# Minibinder design against ThiS

The target is the thiamine biosynthesis protein ThiS from Propionibacteriaceae.

Target sequence: MRMQITFNGEPATVPDGSTIADLLEQLELSGKGLAVAVDGSVAVPSQWATTTIPEGAELEVLRPMQGG

Starting binder sequence: MTLEEAMEELFQQLLPYLTPRLQRRARVALAYIEQEFRGAKNEDIEVELSDKVKLRAILREDEDGVTLTMQLIIKDENGVPTEKEFSVTEELFQ

Folding the sequences together gives this model.
């Protein structure tokens, strides 16, 4: 079964029970230097493998660039 | 003012320049920046909110305390940057 989400403002689907880590892998995104939020709450990298994406969730993924 | 309070104040000042979607992305960027700046004194972070909009946060220590500066860099249709800068000064207890 697949569920509906919003990814960076666009509709997308993922398998039911997908974690944040699963989504990032599906999208071929590295974990390095990424900021992820689910429904407006930031998920830190240590949480990605254990955080299940809720049905209808709004996900935002960004790549900050640090100067320090 | 705490780092968290300063970040929220600056975000409120950014709202008129951002679409609702960019406001959501900016809030995520600020939350990430807040975590990275916690305990820091000199750090820069830049985040692309879209192809045309960047957010840059600058944390600097001087004799009077630690200042937080934010810049919103917006490009027009021709790729010419315009910048809007917001700055708040605060002493952090963290």
């Amino acid at each position: 079964m697949r569920m509906q989400i919003t990814f960076n403002g666009e509709p997308a689907t993922v398998p039911d029970g997908s974690t944040i880590a699963d989504l990032l892998e599906q999208l071929e995104l590295s974990g390095k230097g990424l900021a992820v939020a689910v429904d407006g709450s930031v998920a830190v990298p240590s949480q990605w493998a254990t955080t299940t994406i809720p049905e209808g969730a709004e996900l935002e993924v960004l790549r900050p660039m640090q100067g320090g | 003012m705490t780092l968290e309070e300063a970040m929220e104040e600056l975000f409120q000042q950014l709202l008129p320049y951002l679409t609702p979607r960019l406001q959501r992305r900016a809030r995520v960027a600020l939350a990430y920046i807040e975590q990275e700046f916690r305990g820091a004194k000199n750090e820069d972070i830049e985040v692309e909110l879209s192809d045309k909009v960047k957010l840059r946060a600058i944390l600097r220590e001087d004799e009077d305390g630690v200042t937080l500066t934010m810049q919103l860099i917006i490009k027009d249709e021709n790729g010419v940057p315009t910048e809007k800068e917001f700055s708040v000064t605060e002493e952090l207890f963290q």

All structures and binding outcomes here are computed predictions, with no experimental measurements behind them.

## Strand 1 and the target's tail

The first candidate carries E46M in binder strand 1, where E46 makes a backbone hydrogen bond with target M65. The predicted grip on the target neither tightens nor loosens, so the starting sequence remains the working design. M46 keeps that bond, which needs no particular side chain. Elsewhere, the binder gains a hydrogen bond to target G68 and loses its contacts with target Q66.

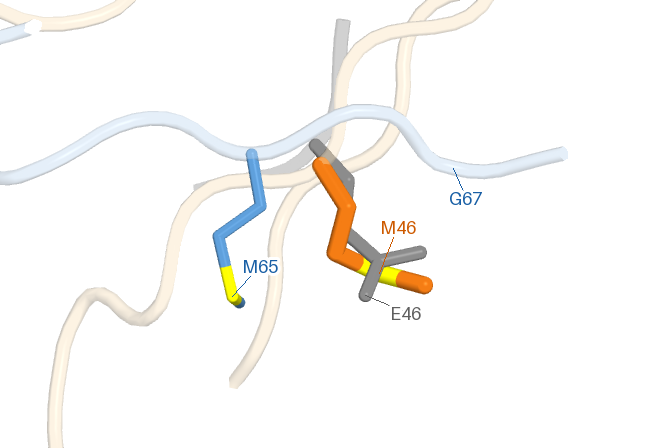
E46M beside target M65 and G67, with the old side chain in gray, the new one in orange and target residues in blue. The close-ups each come from a single predicted structure, whose polar contacts are dashed; a bond that most other predictions lack is treated as absent in the text.

D44E lengthens a nearby acidic residue whose backbone pairs with target G67. In terms of predicted binding, it is neither a gain nor a loss, and D44 stays. E44 preserves the pairing and also rests against G67, which apparently adds little.

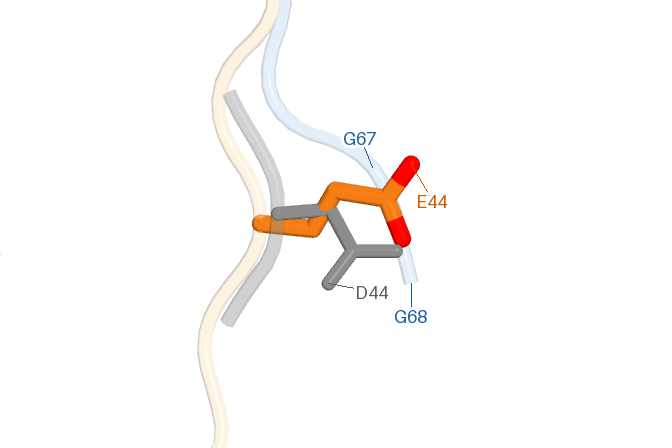
D44E with target G67 and G68.

## The helix 2 face and its neighboring strand

R25Q replaces a helix 2 arginine that hydrogen-bonds to target N8, forms a salt bridge with target E60 and lies against E60 and L62. The substitution reduces predicted affinity and is dropped. Q25 retains only the L62 contact, probably because a shorter, neutral side chain cannot reproduce arginine's reach and charge.

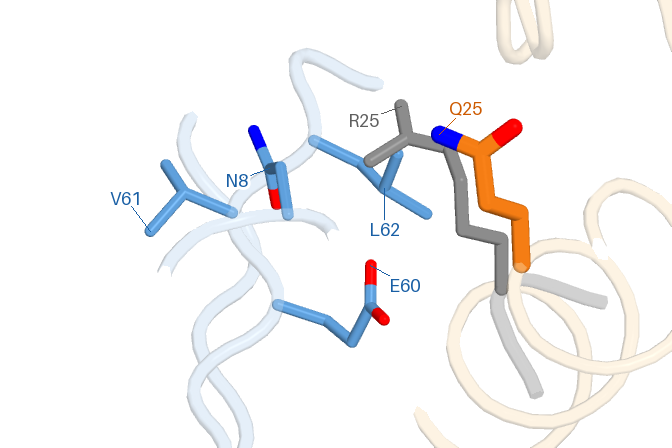
R25Q with target N8, E60, V61 and L62.

A31V enlarges a helix 2 residue that touches target V42. In the model this leaves binding as it was, and A31 stays. V31 meets the same residue, as binder V28 now does too, but the extra nonpolar contact seems to count for little.

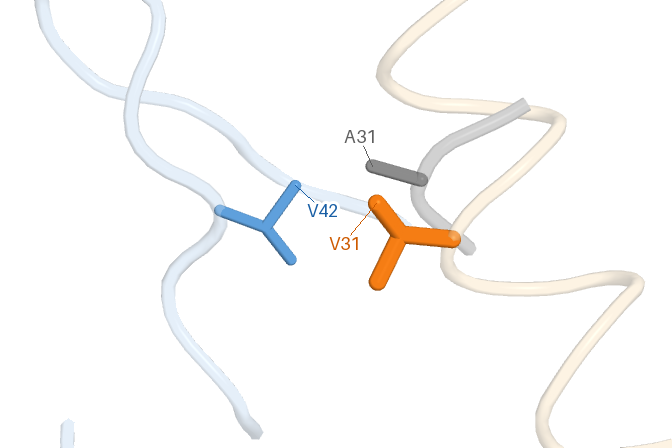
A31V with target V42.

Back on strand 1, E46D shortens the residue paired with target M65. The computed grip is essentially unchanged, as is the backbone hydrogen bond, which suggests that the length of the acid matters little. The working design keeps E46.

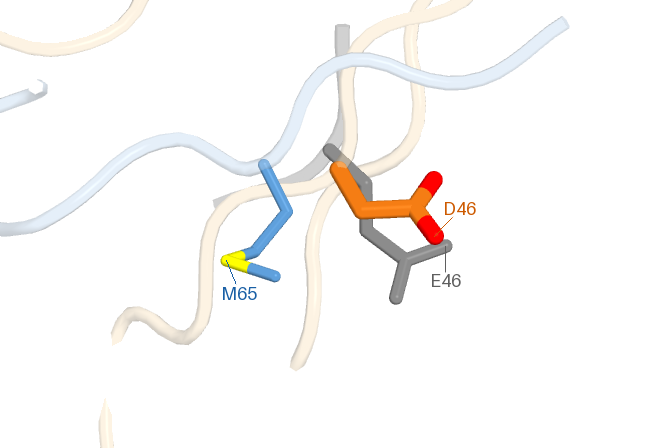
E46D with target M65.

Y32K puts lysine in place of a helix 2 tyrosine that lies on target A35 and P64. For predicted binding this is a step backward, and it is not kept. K32 touches target G33 and P64 but loses A35. A flexible, charged chain is probably a poor substitute for a ring on this nonpolar patch.

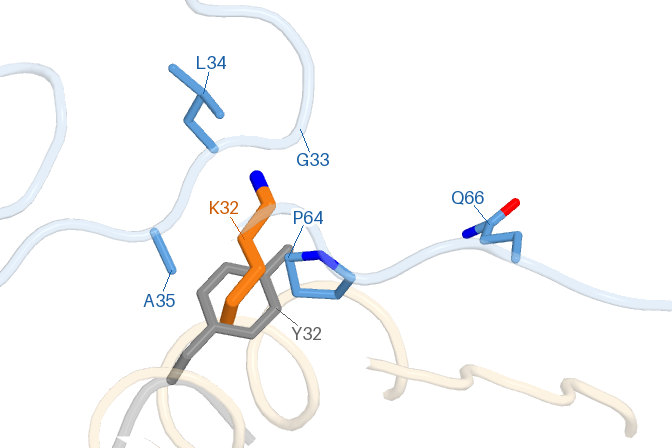
Y32K with target G33, A35 and P64.

V28A trims a helix 2 valine that contacts target A37, E60 and L62. The substitution enhances predicted affinity and joins the working design. A28 touches target A35, which binder Y32 releases, while binder R21 and R24 gain packing against target E60 and G40, respectively. Less bulk may let the helix settle more comfortably against the target.

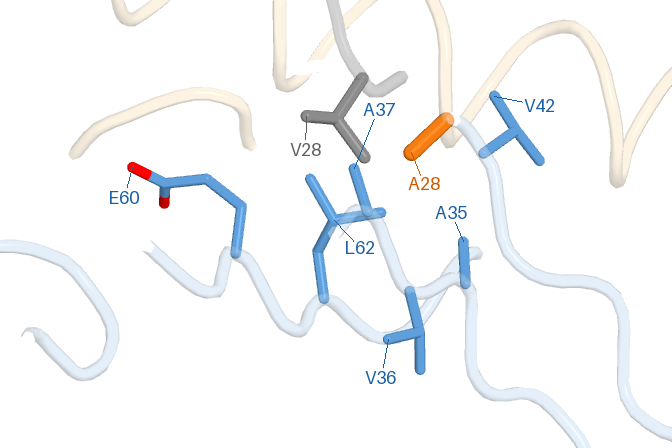
V28A with target A35, A37, E60 and L62.

Y32L changes the tyrosine that now sits on target G33 and P64. Its effect is to reduce predicted binding, so Y32 stays. L32 keeps both contacts and adds target L34, so the contacts alone do not explain the loss. The ring's shape may matter more than nonpolar character alone.

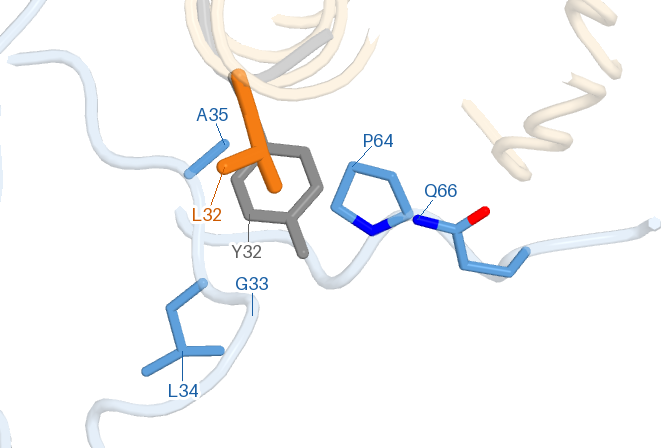
Y32L with target G33, L34 and P64.

A28K places a long, charged side chain where alanine touches target A35. The predicted grip loosens sharply, and the mutation is dropped. The model finds no reliable bound arrangement, so there are no new contacts to read. Lysine plausibly lacks room between the helix and the target.

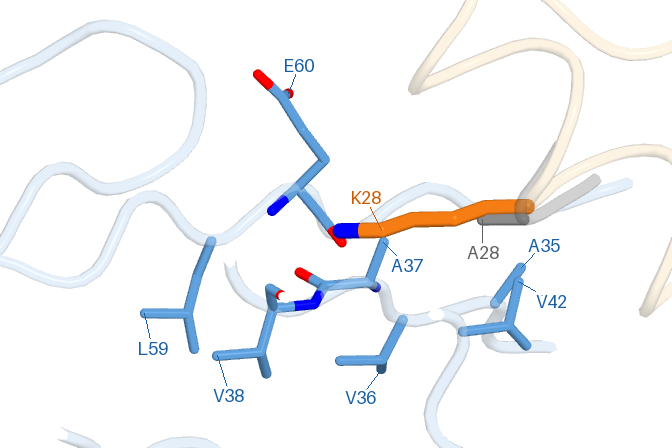
A28K laid onto the earlier design's pose, with target A35, A37, V42 and E60.

## Side chains facing target M65, P64 and V42

E46I puts a branched, nonpolar residue on strand 1, where glutamate offers only its backbone bond to target M65. In terms of predicted binding, this improves on the working design and is carried forward with V28A. I46 keeps the bond and packs against target M65 and G67. Binder R25 gains a hydrogen bond to the backbone of target V61 but leaves L62, and binder A28 and Y32 meet target E60 and A35, respectively. Isoleucine favors strand geometry, so it may both steady the pairing and cover the target's tail.

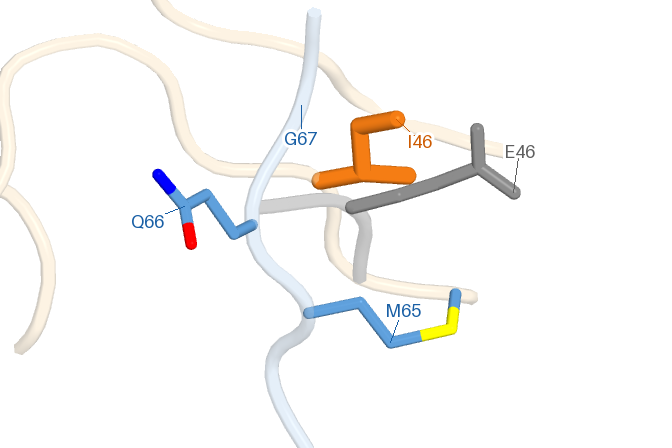
E46I with target M65, Q66 and G67.

Y32W enlarges the ring resting on target A35 and P64. The substitution lowers expected affinity and is set aside. W32 keeps both partners and adds target G33, but binder A28 loses target E60 and binder Q35 loses target V42. The bigger ring may nudge the helix out of position.

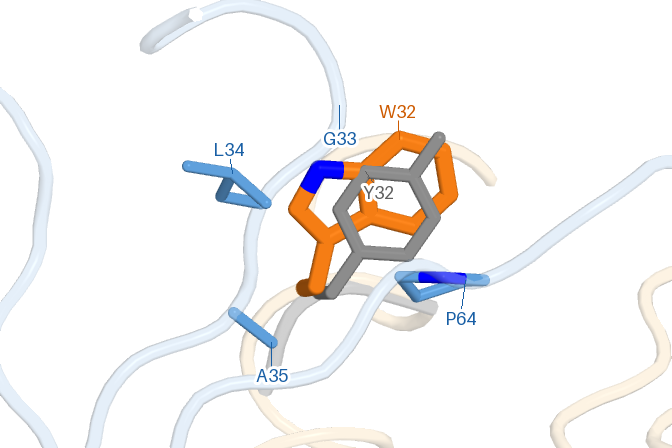
Y32W with target G33, A35 and P64, the old binder laid onto the new pose.

I46M exchanges the isoleucine covering target M65 and G67 for an unbranched side chain. This reduces modelled binding, and I46 stays. M46 holds the backbone bond but loses both packing contacts, and the bond from binder R25 to target V61 also goes. Being nonpolar is apparently not enough here.

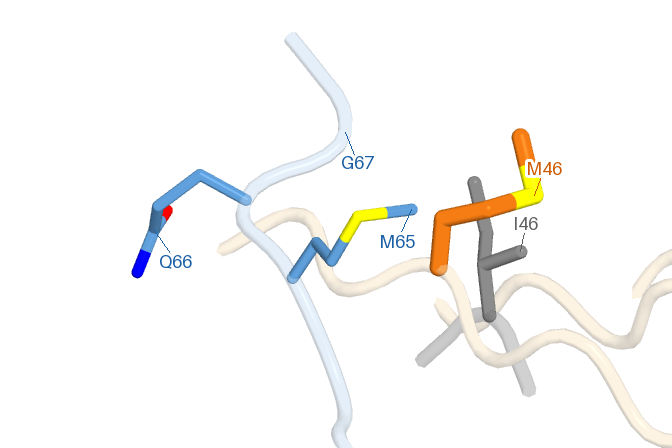
I46M with target M65, Q66 and G67.

Q35L replaces a helix 2 glutamine that leans on target V42. The predicted grip tightens, and the working design now carries V28A, E46I and Q35L. L35 touches the same valine, and binder R25 regains target L62. Leucine likely suits the valine's hydrocarbon surface better than a polar amide does.

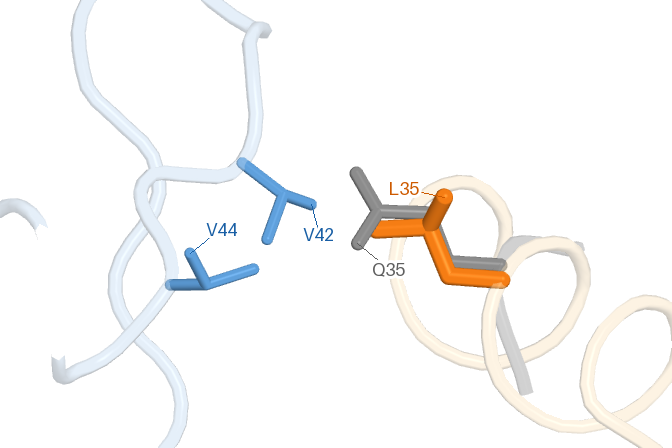
Q35L with target V42 and V44.

## Helix 2 and the binder's strands

A28I adds a branched side chain where alanine now touches target E60. For predicted binding it is a large step backward, and A28 stays. I28 reaches target A37, E60 and L62, as the original valine did, while binder R25 stops packing against E60. Together with valine and lysine, this suggests that bulk here crowds the interface, even when it touches more of the target.

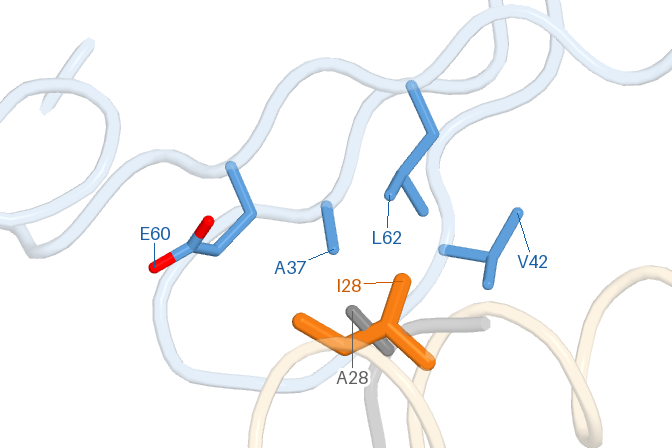
A28I with target A37, V42, E60 and L62.

I46M is tried again, now alongside L35, replacing the isoleucine on target M65 and G67. The substitution greatly reduces predicted affinity and is dropped. M46 keeps the backbone bond and the G67 contact but no longer packs against M65, and binder R25 again loses its bond to target V61. Flexible methionine may hold the tail less firmly.

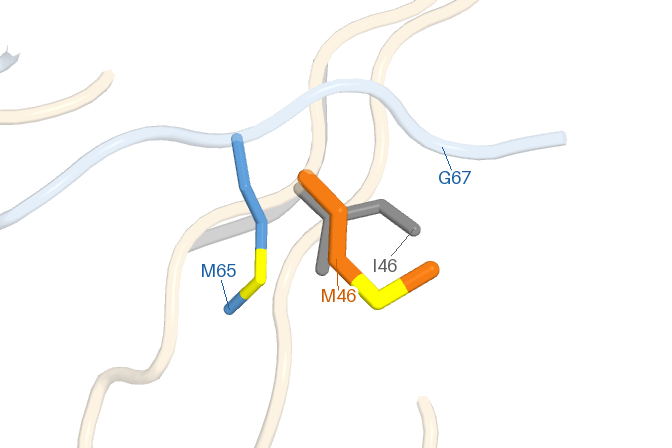
I46M with target M65 and G67.

R25V removes the arginine that hydrogen-bonds to target N8 and V61, pairs with the charge of E60 and lies against E60 and L62. It cuts predicted binding severely, so R25 stays. V25 only grazes E60 and L62. As with glutamine, loss of the polar network is the likely cause.

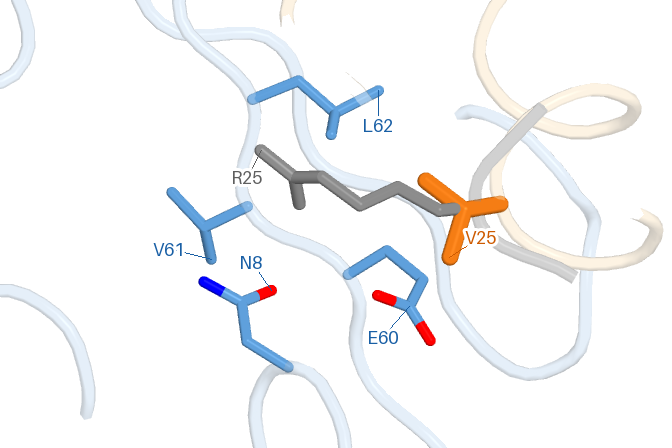
R25V with target N8, E60, V61 and L62.

Y32D swaps the ring on target A35 and P64 for a short acid. The modelled grip becomes much looser, and the candidate is discarded. No dependable placement on the target emerges. Aspartate probably leaves the patch uncovered while bringing a charge that is costly to bury.

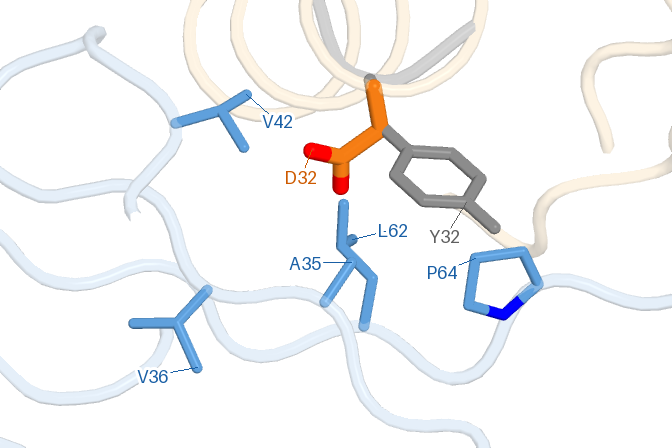
Y32D laid onto the earlier design's pose, with target A35, L62 and P64.

M70G removes a side chain in binder strand 3 that has no lasting contact with the target. In terms of predicted binding, it is a setback, and M70 stays. G70 makes no lasting contact either, but binder R25 slips off target L62. The effect is presumably indirect, since glycine may weaken the fold supporting the interface.

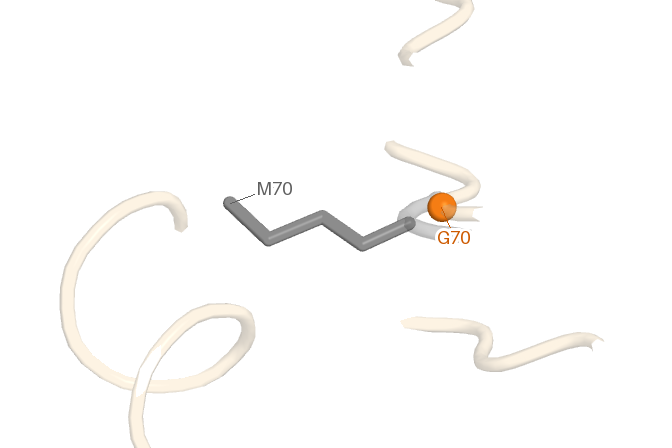
M70G, with no target residue close enough to be drawn.

Y32M puts a flexible, nonpolar chain in place of the tyrosine on target A35 and P64. The substitution strongly reduces computed affinity and is not kept. M32 touches both and adds target G33, but among other shifts, binder A28 loses target E60 and binder L35 loses target V42. As with tryptophan, the helix may sit differently without tyrosine.

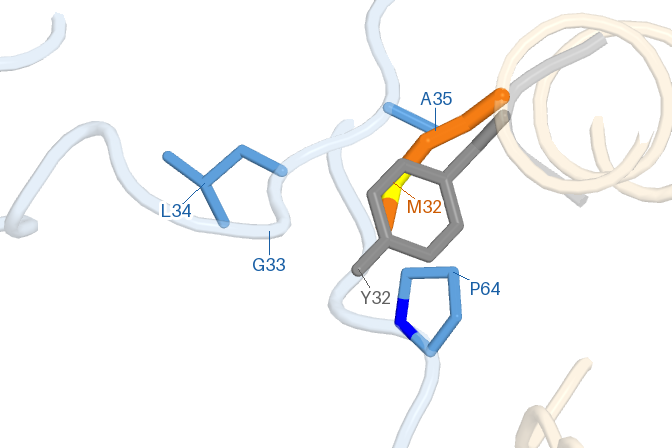
Y32M with target G33, A35 and P64, the old binder laid onto the new pose.

## The whole interface

The best design combines V28A, Q35L and E46I. It is predicted to bind far better than the starting binder, and its interface is modelled with confidence.

Best binder sequence: MTLEEAMEELFQQLLPYLTPRLQRRARAALAYIELEFRGAKNEDIIVELSDKVKLRAILREDEDGVTLTMQLIIKDENGVPTEKEFSVTEELFQ

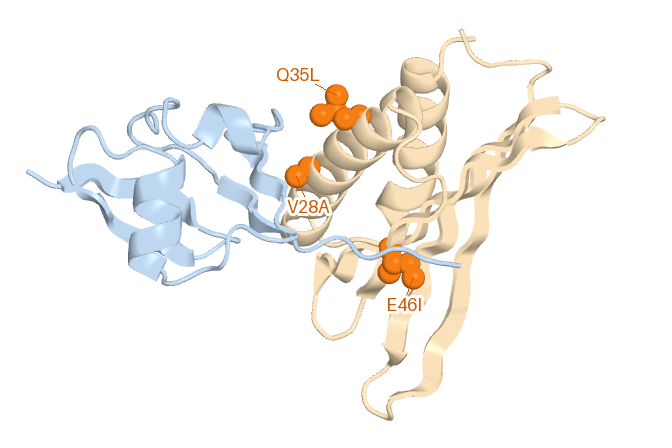
The final complex, with the target in pale blue, the binder in pale orange and the side chains changed by V28A, Q35L and E46I as orange spheres.

The predictions favor a helix with arginines at one end and nonpolar packing toward the other. Binder R21 and R25 engage target N8 and E60, and binder R24 forms a salt bridge with target E58, although only R25 is tested by mutation. Further along, the preferred residues are a small alanine at 28, tyrosine at 32 over target A35 and P64, and leucine at 35 against target V42.

Beside the helix, they favor a strand whose backbone pairs with target G67 and M65 through binder positions 44 and 46. Branched isoleucine at 46 adds packing on that tail, and binder V47 covers target L62 and P64. Swapping one acid for another at 44 or 46 brings no predicted gain.

The predictions argue against bulk at binder position 28, shorter neutral residues at 25, methionine in place of I46 and glycine at the supporting position 70. They also disfavor every replacement tried for Y32, whether charged, aliphatic or a larger aromatic.